# Side-chain replacements in an antibody Fv directed at a death-on-curing family toxin

The target is a type II toxin-antitoxin system death-on-curing family toxin from Candidatus Roizmanbacteria, possibly a single domain of it.

Target sequence: MGKPFRILQTNKKEIVVINLSLEQILLIHEDQINSYGGSHGLQDVALFESAVYRSHATFGGIDLYPSIYEKAGALVHSLLLNHPFVDGNKRTAMASMLVFLEINGYLFSATQKELVKTALSIENKKWNIKQISLWLQKHSKKIRR

Starting Fv sequence: VH: QVQLVQSGAEVKKPGSSVKVSCKASGGTLSAYGVSWVRQAPGQGLEWMGWIVPISGKKNYAQKFQGRVIITADESSNTAYMELNSLKSEDTAVYYCAKKFTKLIIRIGGFTFRYEVIWGQGTMVTVSS VL: DIVLTQTPLSLPVSLGDQASISCRSSQSVSKFQLSDSAHWYLQKPGQSPKLLIYKSSYRASGVPDRFSGSGSGTDFTLKISRVEAEDLGVYFCSQTDSSNIITFGAGTKLELK

The site comprises helical target residues from Leu22 to Tyr36, the following loop through Leu42, and a further helical patch around Val99, Glu102 and Ile103. Binder residues are marked HC (heavy chain) or LC (light chain) and numbered sequentially along each chain, not by an antibody scheme.

All structures and binding outcomes here are computed, not measured. Each candidate is built on and compared with the template, the best design so far, which is initially the starting Fv.

## 1. HC position 55

With HC serine 55 to alanine in place, predicted binding is weaker than for the template. This CDR-H2 serine only grazes target Tyr36, and the candidate cannot be placed reliably. So slight a contact does not explain the loss, although the hydroxyl may support the loop's shape.

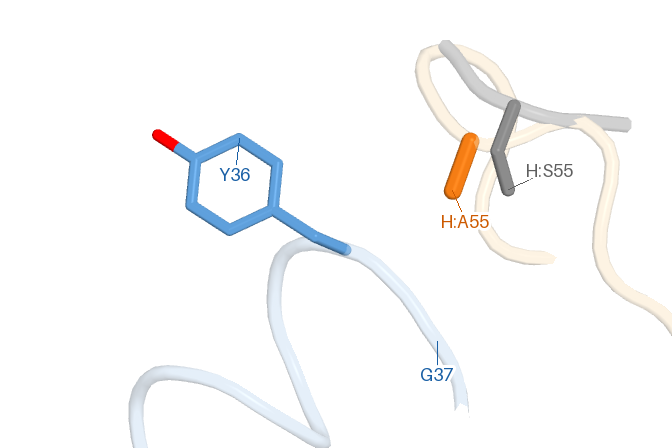
HC serine 55 to alanine, laid onto the template's pose near target Tyr36 and Gly37, with the old side chain gray, the new one orange and target residues blue. Dashes in these pictures mark polar contacts in a single prediction; the text counts only contacts that most of the models share.

## 2. HC positions 33 and 52

HC glycine 33 to methionine with HC valine 52 to threonine is predicted to destabilize the complex. In the template, HC Gly33 lies just within reach of target Asn34, and HC Val52 rests against target Tyr36. The candidate's binding geometry is uncertain. Either added bulk or a hydroxyl at a nonpolar contact could be responsible.

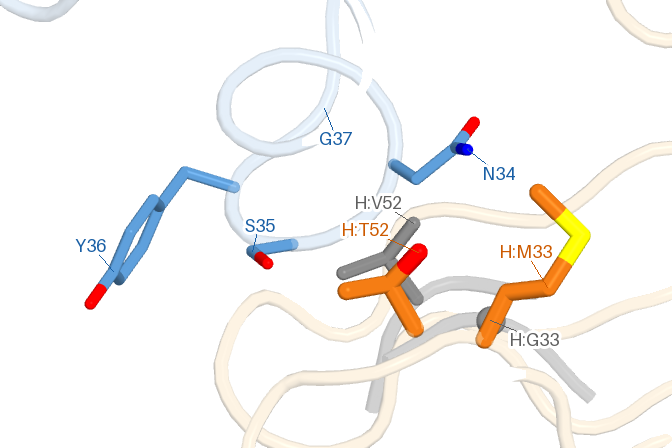
HC glycine 33 to methionine and valine 52 to threonine beside target Asn34 to Gly37.

## 3. HC positions 52 and 110

If the binder undergoes HC valine 52 to phenylalanine and HC phenylalanine 110 to tyrosine, the complex is expected to form far less readily. HC Phe110, in CDR-H3, occupies a largely hydrophobic patch of target Leu20, Gln24, Val99 and Ile103. No dependable arrangement emerges for the candidate. A hydroxyl may be costly to bury there, or the ring at HC 52 may crowd target Tyr36.

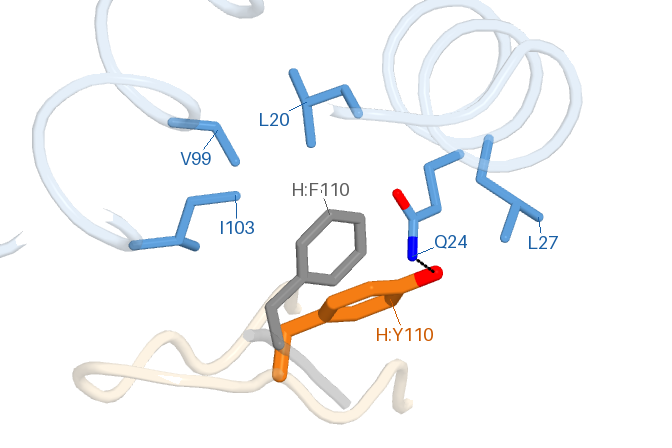
HC phenylalanine 110 to tyrosine among target Leu20, Gln24, Leu27, Val99 and Ile103.

## 4. HC positions 103 and 108

Judged against the template, the candidate with HC leucine 103 to aspartate and HC glycine 108 to serine has a much looser predicted hold. HC Leu103 brushes target Ile28 and Asp31, while HC Gly108 forms a main-chain hydrogen bond with target Ile103. The new complex is not modelled with confidence. Aspartate could repel target Asp31, and serine could restrict a turn that needs glycine's flexibility.

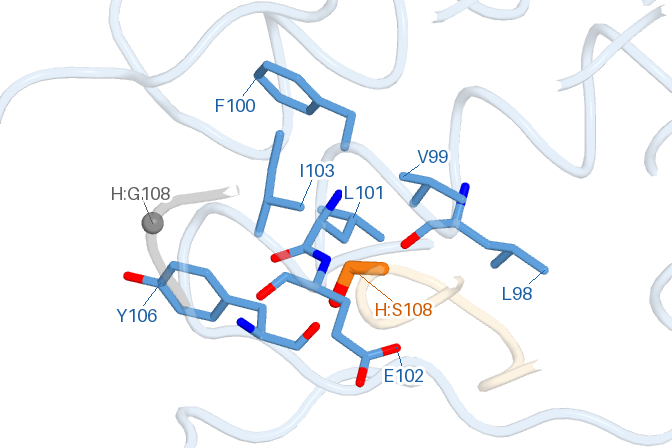
HC glycine 108 to serine, laid onto the template's pose near target Val99, Glu102 and Ile103.

## 5. HC positions 54 and 108

For HC isoleucine 54 to tyrosine with HC glycine 108 to valine, binding is expected to fall sharply. HC Ile54 only skims target Tyr36, and the candidate has no trustworthy placement. Branched valine may disrupt the backbone pairing with target Ile103, but the tyrosine could also contribute.

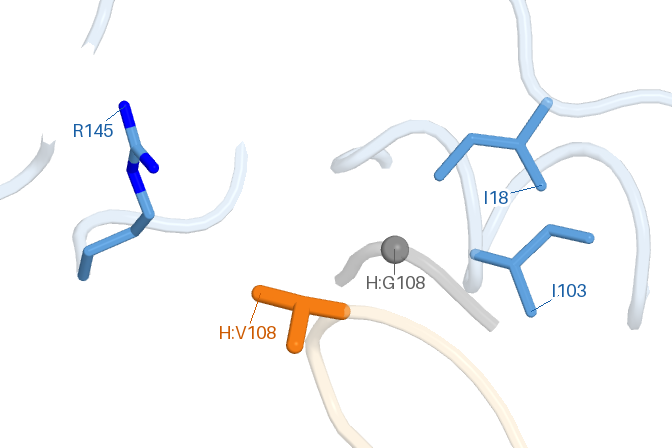
HC glycine 108 to valine near target Ile18, Ile103 and Arg145.

## 6. HC position 32

The candidate carrying HC tyrosine 32 to phenylalanine is predicted to bind far more weakly than the template. This CDR-H1 tyrosine leans on target Ser35, and without its hydroxyl the complex is poorly defined. A polar group may be needed here, although the template shows no hydrogen bond from it to the target.

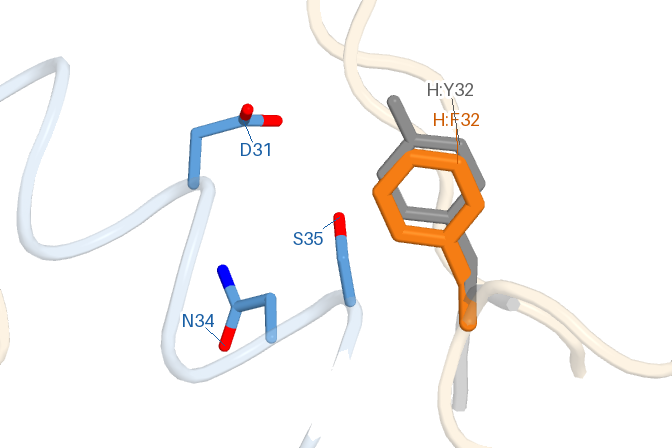
HC tyrosine 32 to phenylalanine near target Asp31, Asn34 and Ser35.

## 7. LC positions 32 and 34

With LC phenylalanine 32 to methionine and LC leucine 34 to tyrosine in place, predicted binding is much weaker. In CDR-L1, LC Phe32 covers target Leu26, Leu42 and Val45, and LC Leu34 meets target Leu26 and Leu27. The candidate's position is unresolved. Losing one ring or adding the other may spoil this hydrophobic fit.

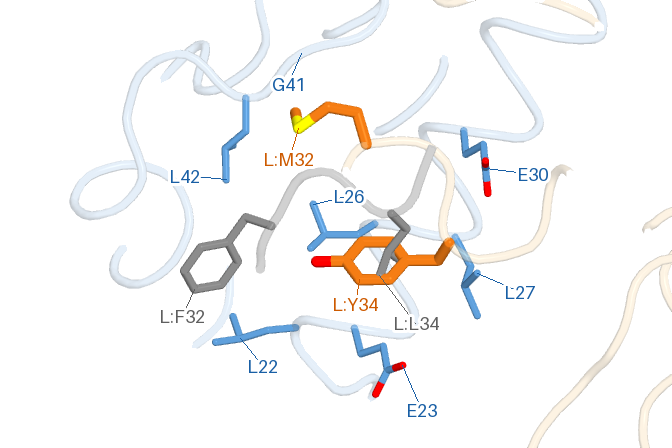
LC phenylalanine 32 to methionine and leucine 34 to tyrosine near target Leu26, Leu27, Glu30 and Leu42.

## 8. HC position 105

HC isoleucine 105 to valine is predicted to stabilize the complex. Isoleucine contacts target Glu102, whereas valine also reaches target Val99. Being shorter by one carbon may let CDR-H3 settle closer to this helix. The candidate becomes the template.

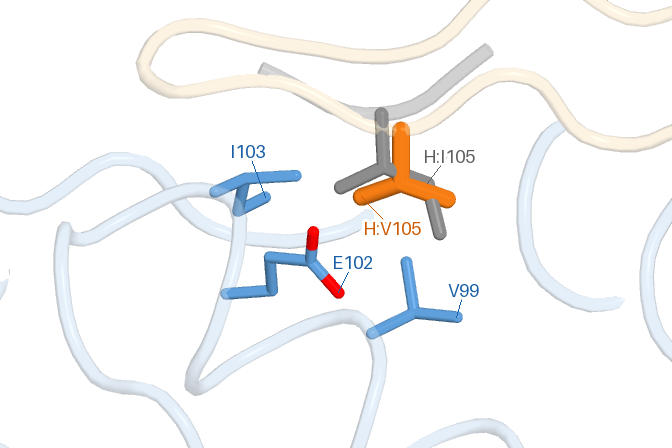
HC isoleucine 105 to valine beside target Val99, Glu102 and Ile103.

## 9. HC positions 32 and 101

If the binder undergoes HC tyrosine 32 to asparagine and HC threonine 101 to isoleucine, the complex is expected to form more readily. HC Asn32 replaces simple packing against target Ser35 with hydrogen bonds, including one between backbones. HC Ile101 gives up threonine's hydrogen bond to target Asp31 but extends its packing from Asp31 and Asn34 to Glu30. HC Gly33 and Lys99 also gain backbone hydrogen bonds to target Asn34.

A small polar residue at HC 32 plausibly lets the main chains approach, though neither replacement is tested alone. Both enter the template.

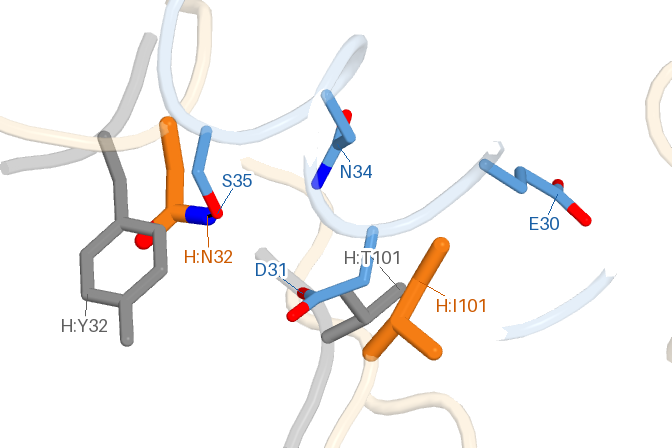
HC tyrosine 32 to asparagine and threonine 101 to isoleucine near target Glu30, Asp31, Asn34 and Ser35.

## 10. HC position 103 and LC position 97

The candidate with HC leucine 103 to asparagine and LC aspartate 97 to tyrosine has a far looser predicted hold than the template. Asparagine trades packing against target Ile28 and Asp31 for a hydrogen bond to Asp31. LC 97 remains marginal to target His40. HC Asn32 loses its backbone bond to target Ser35, and packing against target Tyr36 and Val45 diminishes. The new polar contact apparently fails to compensate, but the two replacements cannot be separated.

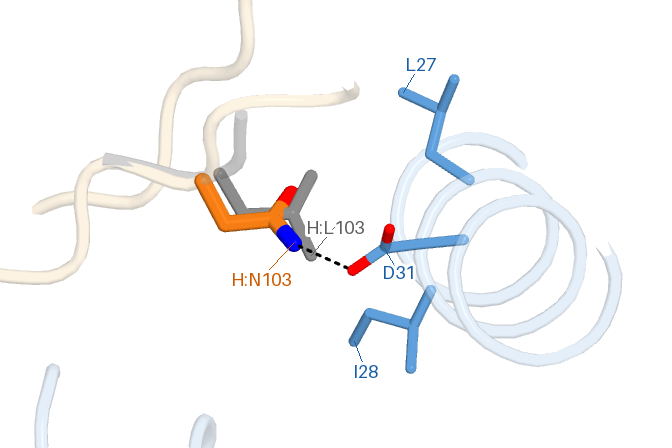
HC leucine 103 to asparagine near target Leu27, Ile28 and Asp31.

## 11. HC position 110

For HC phenylalanine 110 to leucine, binding is expected to fall. Leucine retains target Gln24, Ile28 and Val99 and adds a backbone hydrogen bond to Gln24, but no longer reaches Leu20. The backbone bond from HC Asn32 to target Ser35 and the packing of HC Val52 against target Tyr36 also disappear. The phenyl ring probably fills the patch better and steadies the whole interface.

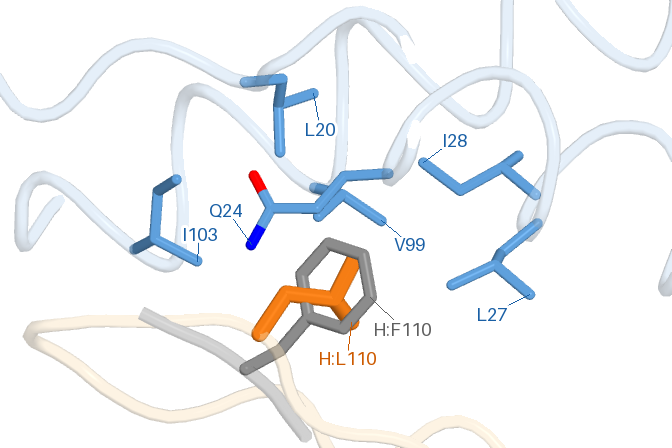
HC phenylalanine 110 to leucine among target Leu20, Gln24, Ile28 and Val99.

## 12. HC position 103

The candidate carrying HC leucine 103 to tyrosine is predicted to bind far more weakly than the template. Tyrosine contacts and hydrogen-bonds to target Asp31 but abandons Ile28. HC Asn32 and Lys99 lose their backbone bonds to target Ser35 and Asn34, respectively. As with asparagine, a hydrogen bond seems a poor substitute for aliphatic packing here.

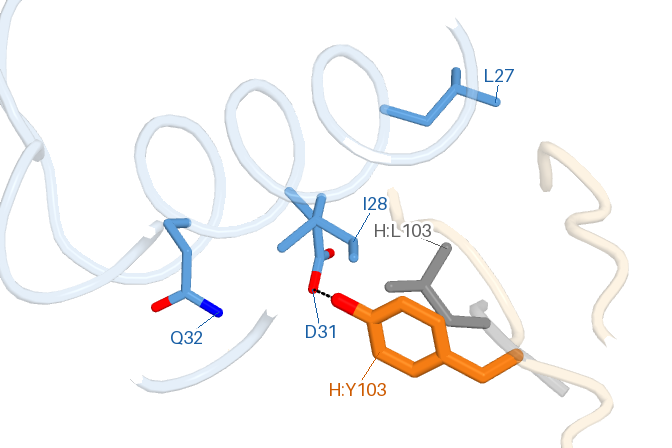
HC leucine 103 to tyrosine near target Leu27, Ile28, Asp31 and Gln32.

## 13. HC position 108 and LC position 98

With HC glycine 108 to methionine and LC serine 98 to tyrosine in place, predicted binding is much weaker. The original residues pair backbone to backbone with target Ile103 and His40, respectively, and the candidate cannot be positioned with any certainty. Larger side chains may obstruct either close approach.

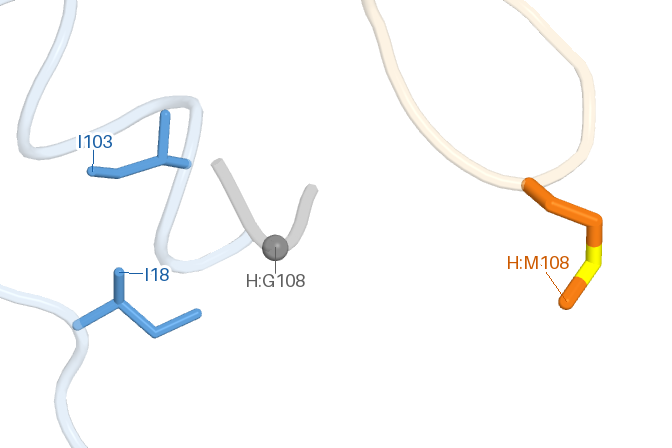
HC glycine 108 to methionine, laid onto the template's pose near target Ile18 and Ile103.

## 14. HC position 57 and LC position 32

HC lysine 57 to glutamine with LC phenylalanine 32 to tyrosine is predicted to stabilize the complex. Glutamine keeps the contact with target Gly37, removes a positive charge near target Arg91 and hydrogen-bonds to the target Gly38 backbone. Tyrosine preserves the ring's hydrophobic contacts and adds a hydrogen bond to target Glu49. LC Leu34 exchanges target Leu26 for His40. Either replacement could account for the gain, and both enter the template.

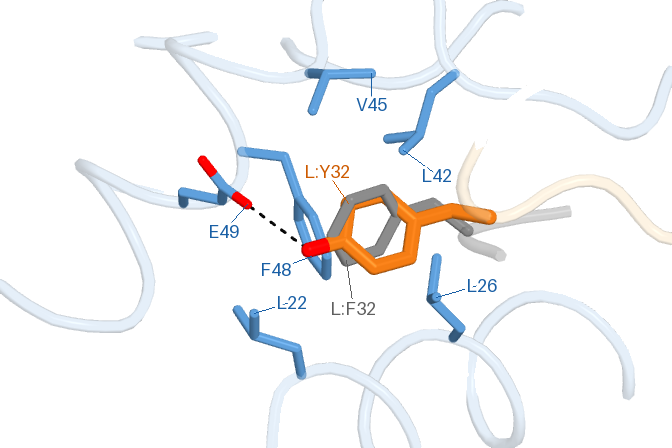
LC phenylalanine 32 to tyrosine among target Leu26, Leu42, Val45 and Glu49.

## 15. HC position 101

If the binder undergoes HC isoleucine 101 to tyrosine, the complex is expected to form far less readily. Both residues contact target Glu30 and Asp31. With tyrosine, however, HC Lys99 loses its salt bridge to target Glu30 and its backbone bond to Asn34, and HC Asn32 loses packing against target Ser35. The ring probably displaces its neighbours.

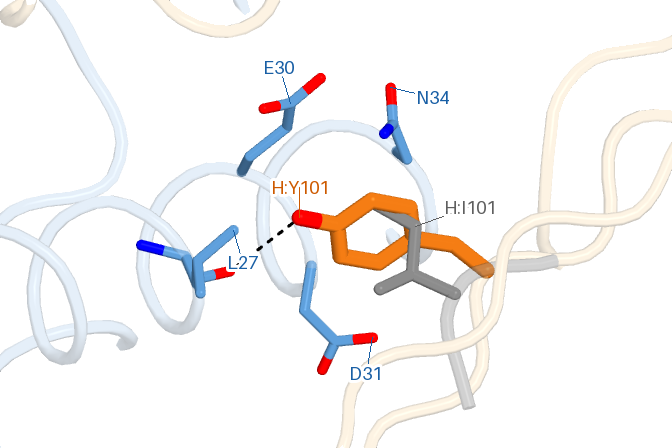
HC isoleucine 101 to tyrosine near target Leu27, Glu30, Asp31 and Asn34.

## 16. HC positions 103 and 109

Judged against the template, the candidate with HC leucine 103 to isoleucine and HC glycine 109 to serine has a firmer predicted hold. Isoleucine keeps the packing against target Ile28 and Asp31, and serine, like glycine, is peripheral to target Ile103. HC Val105 gains target Ile103, while HC Phe110 loses target Leu20 and HC Asn32 loses packing against target Ser35. These contacts do not clearly explain the improvement. Both replacements are retained.

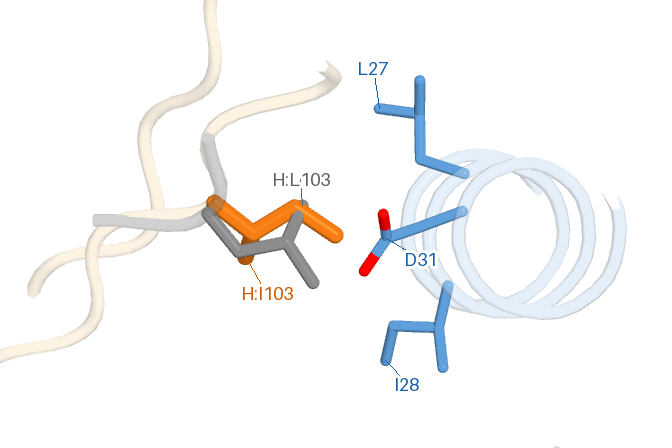
HC leucine 103 to isoleucine near target Leu27, Ile28 and Asp31.

## Final design and requirements of the target

Candidate 16 is the best design overall, combining the replacements of candidates 8, 9, 14 and 16. Its interface is modelled with confidence, and its predicted binding is far stronger than that of the starting Fv.

Final Fv sequence: VH: QVQLVQSGAEVKKPGSSVKVSCKASGGTLSANGVSWVRQAPGQGLEWMGWIVPISGQKNYAQKFQGRVIITADESSNTAYMELNSLKSEDTAVYYCAKKFIKIIVRIGSFTFRYEVIWGQGTMVTVSS VL: DIVLTQTPLSLPVSLGDQASISCRSSQSVSKYQLSDSAHWYLQKPGQSPKLLIYKSSYRASGVPDRFSGSGSGTDFTLKISRVEAEDLGVYFCSQTDSSNIITFGAGTKLELK

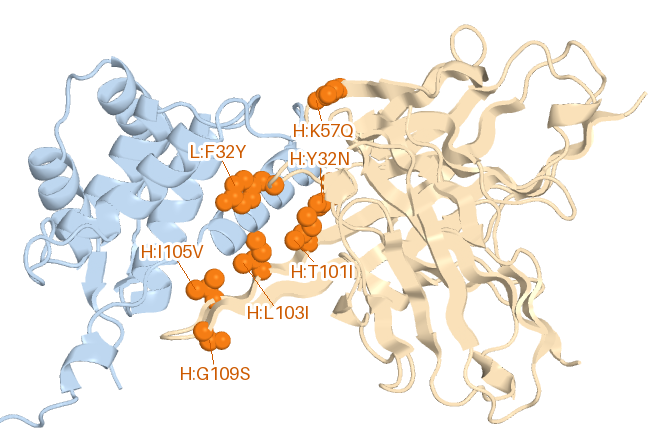
The final complex, with the target pale blue, the binder pale orange and side chains that differ from the start as orange spheres.

The predictions favor compact aliphatic side chains along the target helices: HC Ile101 against Glu30 and Asp31, HC Ile103 against Ile28, and HC Val105 against Val99 to Ile103. Aromatic rings suit the hydrophobic patches, with HC Phe110 over target Ile28 and Val99, and LC Tyr32 over target Leu26, Leu42 and Val45, its hydroxyl reaching Glu49.

Around these, the favored design places small residues where backbones meet: HC Asn32 and Gly33 at target Ser35 and Asn34, HC Gly108 at target Ile103, and LC Ser98 at target His40. Neutral HC Gln57 lies by target Gly38, and HC Lys99 and LC Lys55 pair with target Glu30.

The predictions disfavor tyrosine at HC 101 or 103, phenylalanine at HC 32, leucine at HC 110 and alanine at HC 55. Small polar residues at HC 103 and any replacement of HC Gly108 also appear unfavorable, although that evidence comes only from paired replacements.